# Side-chain changes in a nanobody against a DUF1876 domain-containing protein

The target is a DUF1876 domain-containing protein.

Target sequence: MSHTVEWKARLHIFEDDEGTTKAHLVLDTGTTALTGHGAAHCHPADANVPEIGDELAAGRAMNDLARKLLQAAERDIEGTGAPRPGTHQAAGWLL

Starting nanobody, numbered sequentially: QVQLVESGGGLVQPGRSLRLSCAASGYDIRNKAMAWYRQAPGKQRELVASIVNVDDIFYADSVKGRFTISRDNGKNTVYLQMNSLKPEDTAVYYCNVWVRDYWGQGTQVTVSS

The predicted pose of the binder on its target:
């Protein structure tokens, strides 16, 4: 029998008048929360197109969150195996 | 049943300070994303500040440097210290368990001379 879980995330995008866009992403796993941050800056030579800044900032925030989530998984995997100073392979999982 | 109760609002003059509290029951706020939002008359509710842990705090640009979010896990309470208040800060302030849409009833903050 399959099992599903649901995680929830919320993304806020902040645009200023000077061509900077910031994104803040929070993931709630039910037991903890993780965040990702991203930013985009309109190049002075480019036309200010807010949609592009939004996409870049949001994508960067998602990448940042993904990196943190994988780091958390690596720490949790290491906690299930015997301590192995100097080893980089987690027990039972290969990346 | 999650309950969030905001307090500490009031009428103050510009440049003064207020400290808002959000006491949670039925929900352990440790390591959870908690947030303050505000809504002024005729405007959409907007994020003011959020906290996940001591090193993961966010502020809207309009309040950065003036407002401080903090958490007391022992009291299961989130705070918003609001300094250098401006008339533009007039709003109902809501506490929220960020991604789960648990909301308090709000506390009114009015900044007027």
């Amino acid at each position: 029998m399959s099992h599903t879980v649901e995680w929830k995330a919320r993304l806020h995008i902040f645009e200023d008048d000077e061509g900077t866009t910031k994104a803040h992403l929070v993931l709630d796993t039910g037991t903890t929360a993780l965040t990702g941050h991203g930013a985009a800056h309109c190049h002075p030579a480019d036309a200010n197109v807010p949609e592009i800044g939004d996409e870049l900032a949001a994508g960067r925030a998602m990448n940042d969150l993904a990196r943190k989530l994988l780091q958390a998984a690596e720490r949790d995997i290491e906690g299930t195996g015997a301590p192995r100073p100097g080893t980089h392979q987690a027990a039972g999982w290969l990346l | 049943q999650v309950q969030l109760v905001e307090s500490g609002g009031g009428l103050v003059q510009p440049g003064r300070s207020l400290r808002l509290s959000c006491a949670a029951s039925g929900y352990d706020i440790r390591n959870k994303a908690m947030a303050w939002y505000r809504q002024a008359p005729g405007k959409q509710r907007e994020l003011v500040a959020s906290i996940v842990n001591v090193d993961d705090i966010f502020y809207a640009d309009s309040v950065k440097g003036r407002f401080t979010i903090s958490r007391d896990n022992g009291k299961n309470t989130v705070y918003l210290q609001m300094n250098s208040l401006k008339p533009e800060d007039t709003a109902v302030y809501y506490c929220n368990v960020w991604v789960r849409d648990y909301w308090g009833q709000g506390t009114q903050v009015t900044v007027s001379s």

All structures and shifts in binding described here are computed predictions, not measurements.

(1) Modeling suggests that, upon Ala33→Val and Phe58→Val, the binder loses affinity. In the starting design, Phe58 in CDR2 lies against target Phe14 and His24, while Ala33 in CDR1 only grazes the target. The candidate cannot be placed reliably, so a need for the aromatic ring is only an inference. The starting design remains the baseline.

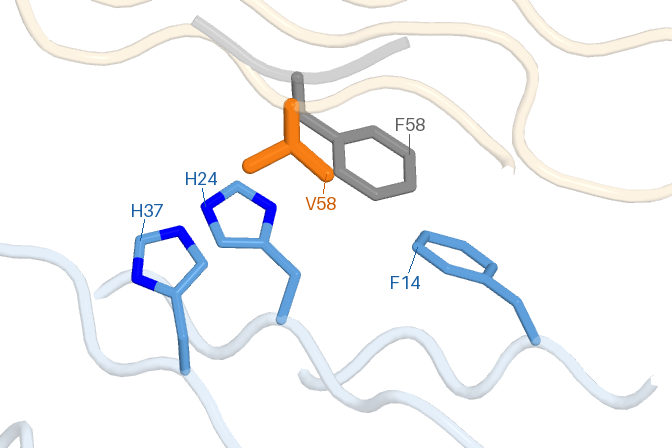
Phe58→Val beside target Phe14, His24 and His37, with the old side chain gray, the new one orange and target residues blue. These views use one predicted model apiece and draw its polar contacts as dashes; a bond that most other predictions lack is treated as absent in the text.

(2) With Lys32→Arg and Val99→Pro, predicted binding is enhanced. In CDR1, Lys32 rests on target Thr31, whereas arginine forms a salt bridge with target Asp28 and a hydrogen bond to the Gly30 backbone, plausibly because its broad guanidinium group can serve both. In CDR3, Pro99 keeps valine's contacts with target Lys8 and Asp28 but not Ala9, Arg10 or Val26. Binder Arg100 loses its salt bridge to Asp28. Both changes enter the baseline.

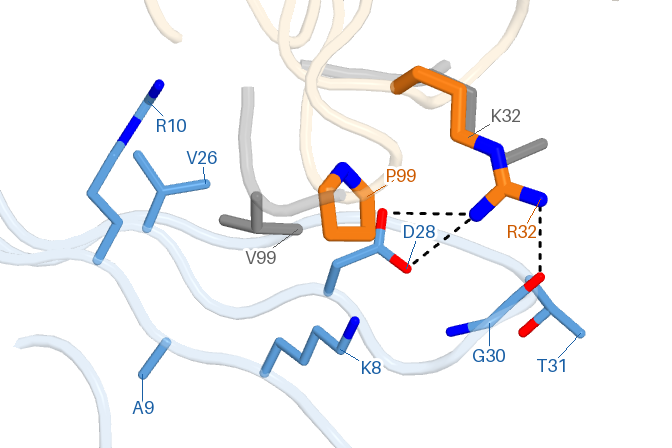
Val99→Pro and Lys32→Arg with target Lys8, Arg10, Asp28, Gly30 and Thr31.

(3) Per the model, binding after Asp56→Ser and Trp98→Glu moves sharply upward. Trp98 in CDR3 spreads over target Lys8, Ala9, Arg10, Val26 and Asp28. Glutamate still touches Val26, but pairs with the charge of Arg10 and hydrogen-bonds to target His12, suggesting that this basic patch prefers an acid to aromatic bulk. Ser56 in CDR2 keeps aspartate's hydrogen bond to target Thr35. Both changes are carried forward, their separate contributions unknown.

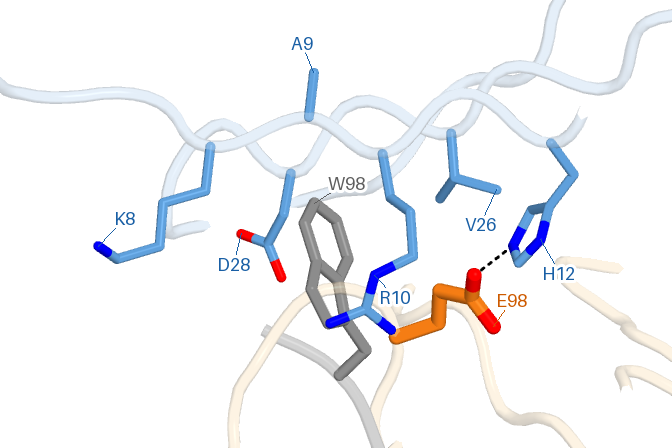
Trp98→Glu with target Lys8, Arg10, His12 and Val26.

(4) Modeling suggests that Ser50→Thr with Arg100→Leu raises affinity. Ser50 in CDR2 hardly reaches target His24, while threonine both lies against it and hydrogen-bonds to it. In CDR3, Arg100, which again pairs with target Asp28 in the baseline, gives way to a leucine nestled against target Lys8 and Asp28. Removing a positive charge near Lys8 may offset the lost salt bridge. Binder Asn31 also gains a backbone hydrogen bond with target Thr32. Both changes join the baseline.

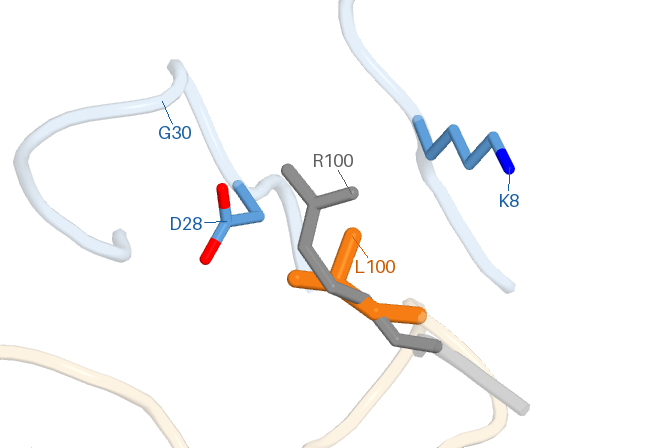
Arg100→Leu with target Lys8, Asp28 and Gly30.

(5) With Ala33→Gly and Thr50→Pro, predicted binding is diminished. Proline still touches target His24 but has no hydroxyl to bond with it, and binder Asp61 loses a salt bridge to target Lys22. Binder position 33 remains marginal to the interface. Glycine and proline may also unsettle the nanobody's strands. Neither is kept.

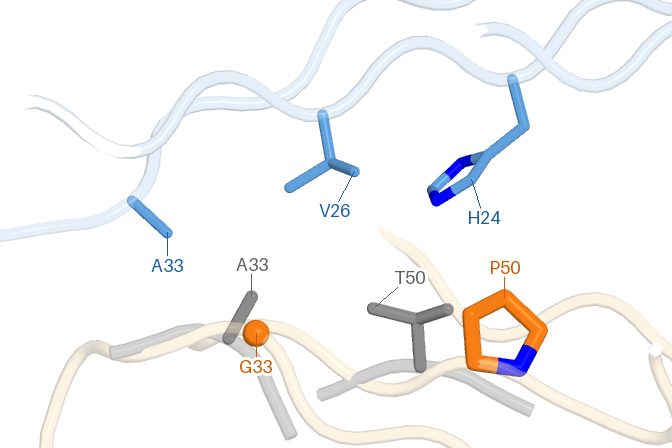
Thr50→Pro and Ala33→Gly with target His24, Val26 and Ala33.

(6) Per the model, binding after Arg32→Leu and Thr50→Met falls far below the baseline. Leucine only brushes the target, forfeiting arginine's bonds to target Asp28 and Gly30. Methionine lies against target His24 and Val26 without threonine's hydrogen bond, and binder Glu98 loses its bond to target His12. Nonpolar contact appears a poor substitute for these polar links.

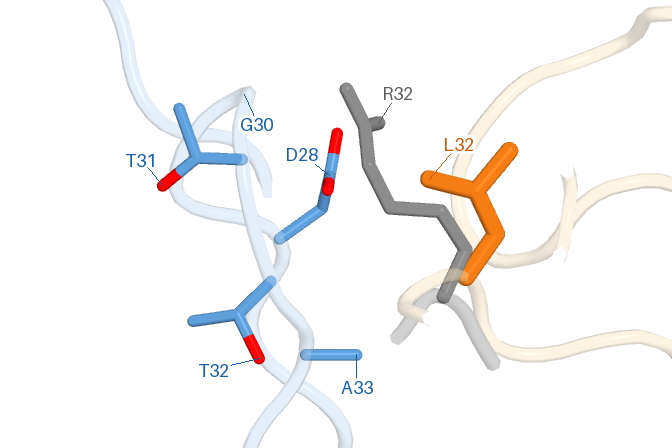
Arg32→Leu with target Asp28 and Gly30 through Ala33.

(7) Modeling suggests that, upon Arg32→Gly and Asp101→Trp, the binder loses much of its affinity. In the baseline, Arg32 pairs with target Asp28, and Asp101 in CDR3 with target Arg10. No dependable complex emerges for the candidate, but neither replacement is charged, so the missing salt bridges are a likely cause.

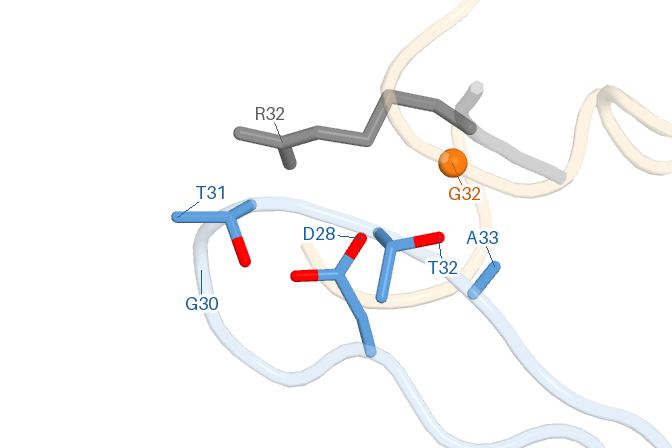
Arg32→Gly, overlaid on the baseline pose, with target Asp28 and Gly30 through Ala33.

(8) With Arg32→Tyr and Val52→Ile, predicted binding is greatly diminished. Tyrosine cannot supply arginine's charge to target Asp28, while isoleucine enlarges a CDR2 side chain that only skims target Ala33 and Thr35. The candidate's placement is uncertain, so its contacts cannot settle the cause.

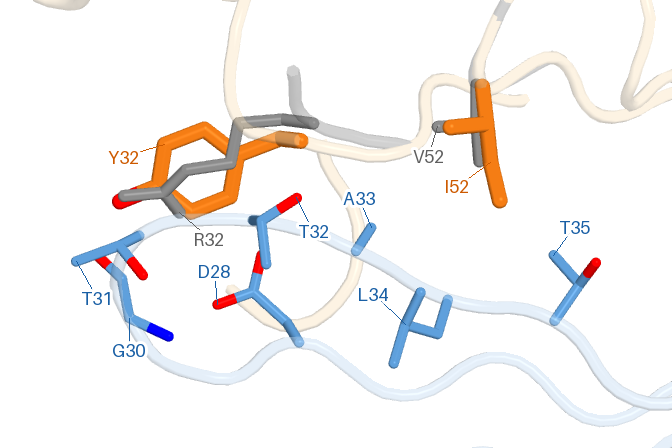
Arg32→Tyr and Val52→Ile, overlaid on the baseline pose, with target Asp28 and Gly30 through Thr35.

(9) Per the model, binding after Ala33→Arg and Phe58→Tyr moves steeply downward. Arginine may be too long for the space where alanine approaches target Val26 and Ala33, and tyrosine's hydroxyl may disturb the ring's fit against target Phe14 and His24. Without a reliable structure for the candidate, both explanations remain tentative.

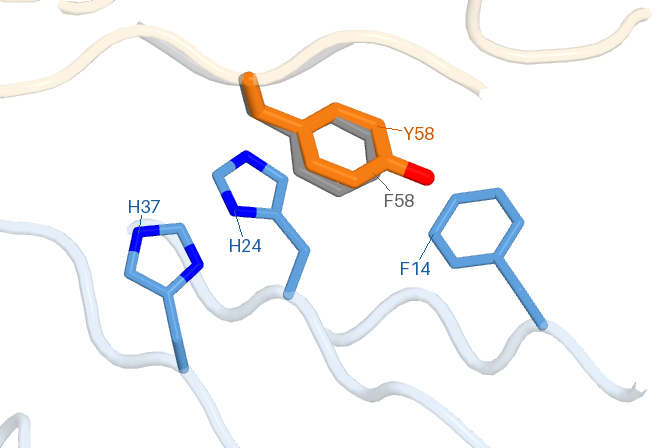
Phe58→Tyr, overlaid on the baseline pose, with target Phe14, His24 and His37.

(10) Modeling suggests that Arg32→Gln with Asp101→Glu brings a large loss of affinity. Glu101 preserves the salt bridge to target Arg10, but neutral glutamine makes only glancing contact with target Asp28 and the loop after it. Binder Asn31 also loses its backbone hydrogen bonds with target Thr32 and Ala33. This points to a loosened CDR1, although the longer acid at 101 may contribute.

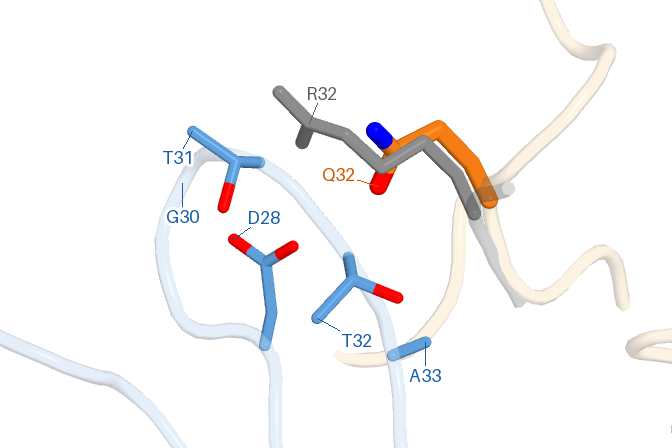
Arg32→Gln with target Asp28 and Gly30 through Ala33.

(11) With Val52→Ile and Glu98→Gln, predicted binding is diminished. Isoleucine makes fuller contact than valine, covering target Ala33, Leu34 and Thr35. Gln98 stays on target Val26 but loses glutamate's bonds to target Arg10 and His12. Binder Asp101 also stops pairing with Arg10, and binder Ser56 no longer bonds to Thr35. The added packing apparently cannot repay these polar losses.

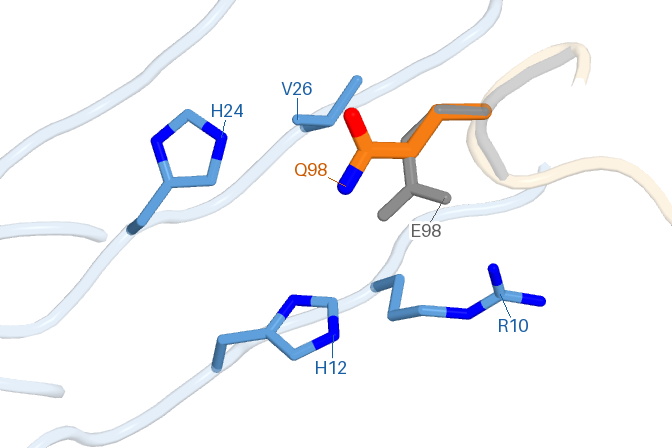
Glu98→Gln with target Arg10, His12, His24 and Val26.

(12) Per the model, binding after Phe58→Leu and Pro99→Leu drops far below the baseline. Leu58 still meets target Phe14 and His24, and Leu99 adds target Val26 to proline's partners, so the direct contacts do not explain the result. Elsewhere, hydrogen bonds from binder Asn31 to target Thr32 and binder Thr50 to target His24 disappear, perhaps reflecting a shifted fit.

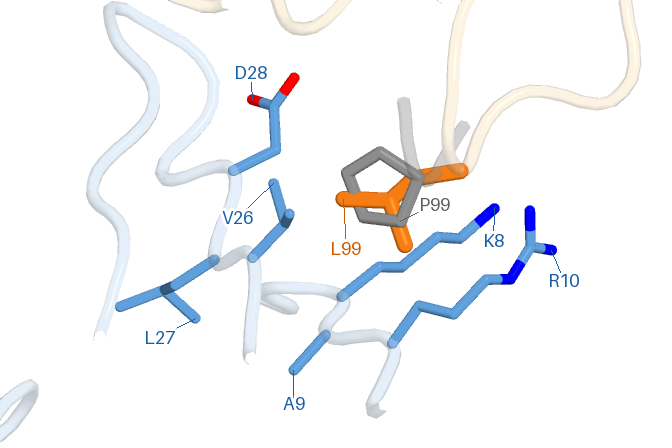
Pro99→Leu with target Lys8 through Arg10 and Val26 through Asp28.

(13) Modeling suggests that, upon Val52→Ser and Pro99→Asp, affinity falls heavily. Pro99 lies against target Lys8, Ala9, Arg10 and Asp28. Aspartate would free the backbone and could be repelled by Asp28 despite the basic neighbors, while serine removes a little nonpolar surface near target Thr35. These are inferences, since the candidate has no trustworthy bound arrangement.

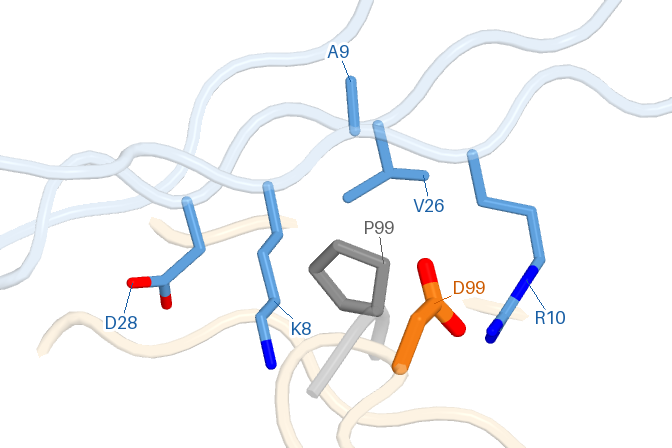
Pro99→Asp, overlaid on the baseline pose, with target Lys8, Arg10, Val26 and Asp28.

(14) With Phe58→Leu and Asp101→Phe, predicted binding is strongly diminished. Phe101 touches target Arg10 but cannot match its charge as aspartate does. Leu58 again keeps the contacts with target Phe14 and His24, while binder Thr50 and Ser56 lose their hydrogen bonds to target His24 and Thr35. Both CDR2 and CDR3 therefore seem less well anchored.

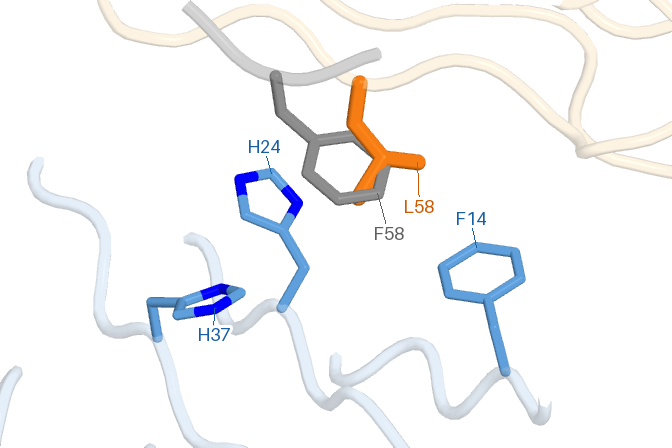
Phe58→Leu with target Phe14, His24 and His37.

(15) Per the model, binding after Arg32→Asn and Phe58→His moves sharply downward. The shorter asparagine hydrogen-bonds to target Asp28 but lacks arginine's salt bridge and its reach across the adjoining loop, and binder Asn31 loses its bond to target Thr32. His58 still meets target Phe14 and His24, though a smaller, more polar ring may suit them less well.

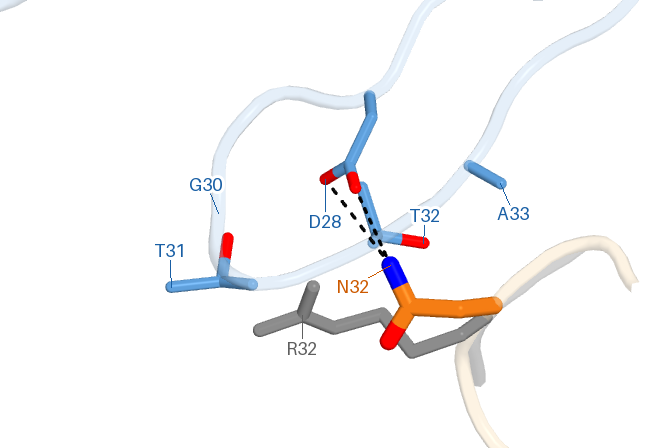
Arg32→Asn with target Asp28 and Gly30 through Ala33.

(16) Modeling suggests that Asn31→Thr with Pro99→Ile costs much affinity. In CDR1, threonine keeps the backbone pairing with target Ala33 but bonds to target Thr31 in place of Thr32. Ile99 leaves target Arg10 and picks up Val26 and Leu27. Binder Tyr37 and Ser56 lose hydrogen bonds to target His12 and Thr35, suggesting a disturbance that spreads across the interface. The baseline stands.

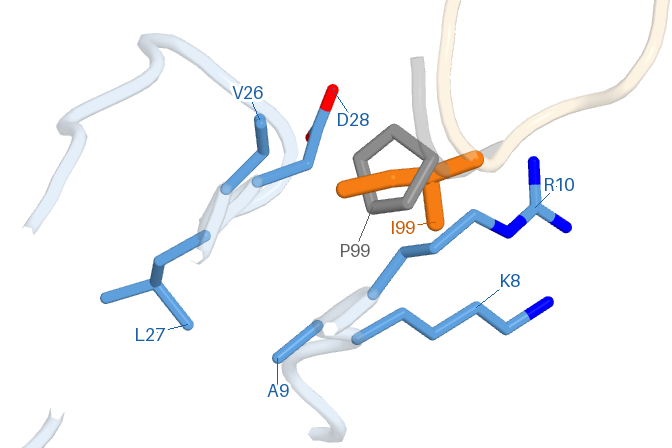
Pro99→Ile with target Lys8 through Arg10 and Val26 through Asp28.

The best design is candidate 4, which carries Lys32→Arg, Ser50→Thr, Asp56→Ser, Trp98→Glu, Val99→Pro and Arg100→Leu. It is predicted to bind far better than the starting nanobody, with a confidently modeled interface.

Final sequence: QVQLVESGGGLVQPGRSLRLSCAASGYDIRNRAMAWYRQAPGKQRELVATIVNVDSIFYADSVKGRFTISRDNGKNTVYLQMNSLKPEDTAVYYCNVEPLDYWGQGTQVTVSS

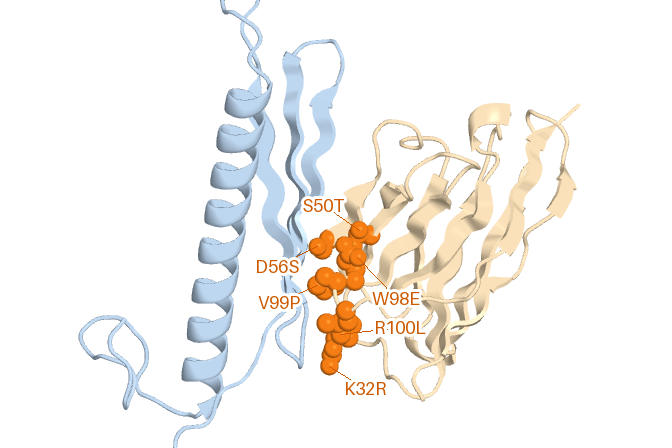
The final complex, with the target pale blue, the binder pale orange and side chains that differ from the start as orange spheres.

The predictions favor a binder that matches the charges on the target's strands. Binder Glu98 and Asp101 supply acids for target Arg10, while Arg32 provides a long, positive side chain for target Asp28 and the Gly30–Thr32 loop, supported by backbone bonds at binder Asn31. From the framework, Asp61 pairs with target Lys22, and Tyr37 and Leu47 cover target His12.

Around these anchors, the model prefers phenylalanine at binder position 58 against target Phe14 and His24, small hydroxyl side chains at 50 and 56 for target His24 and Thr35, and proline and leucine at 99 and 100 beside target Lys8 and Asp28. Because changes come in pairs, no preference is established in isolation. Taken together, the predictions argue against neutralizing binder positions 32, 98 or 101, replacing its Ala33, Phe58 or Pro99, or trading well-placed polar bonds for extra nonpolar contact.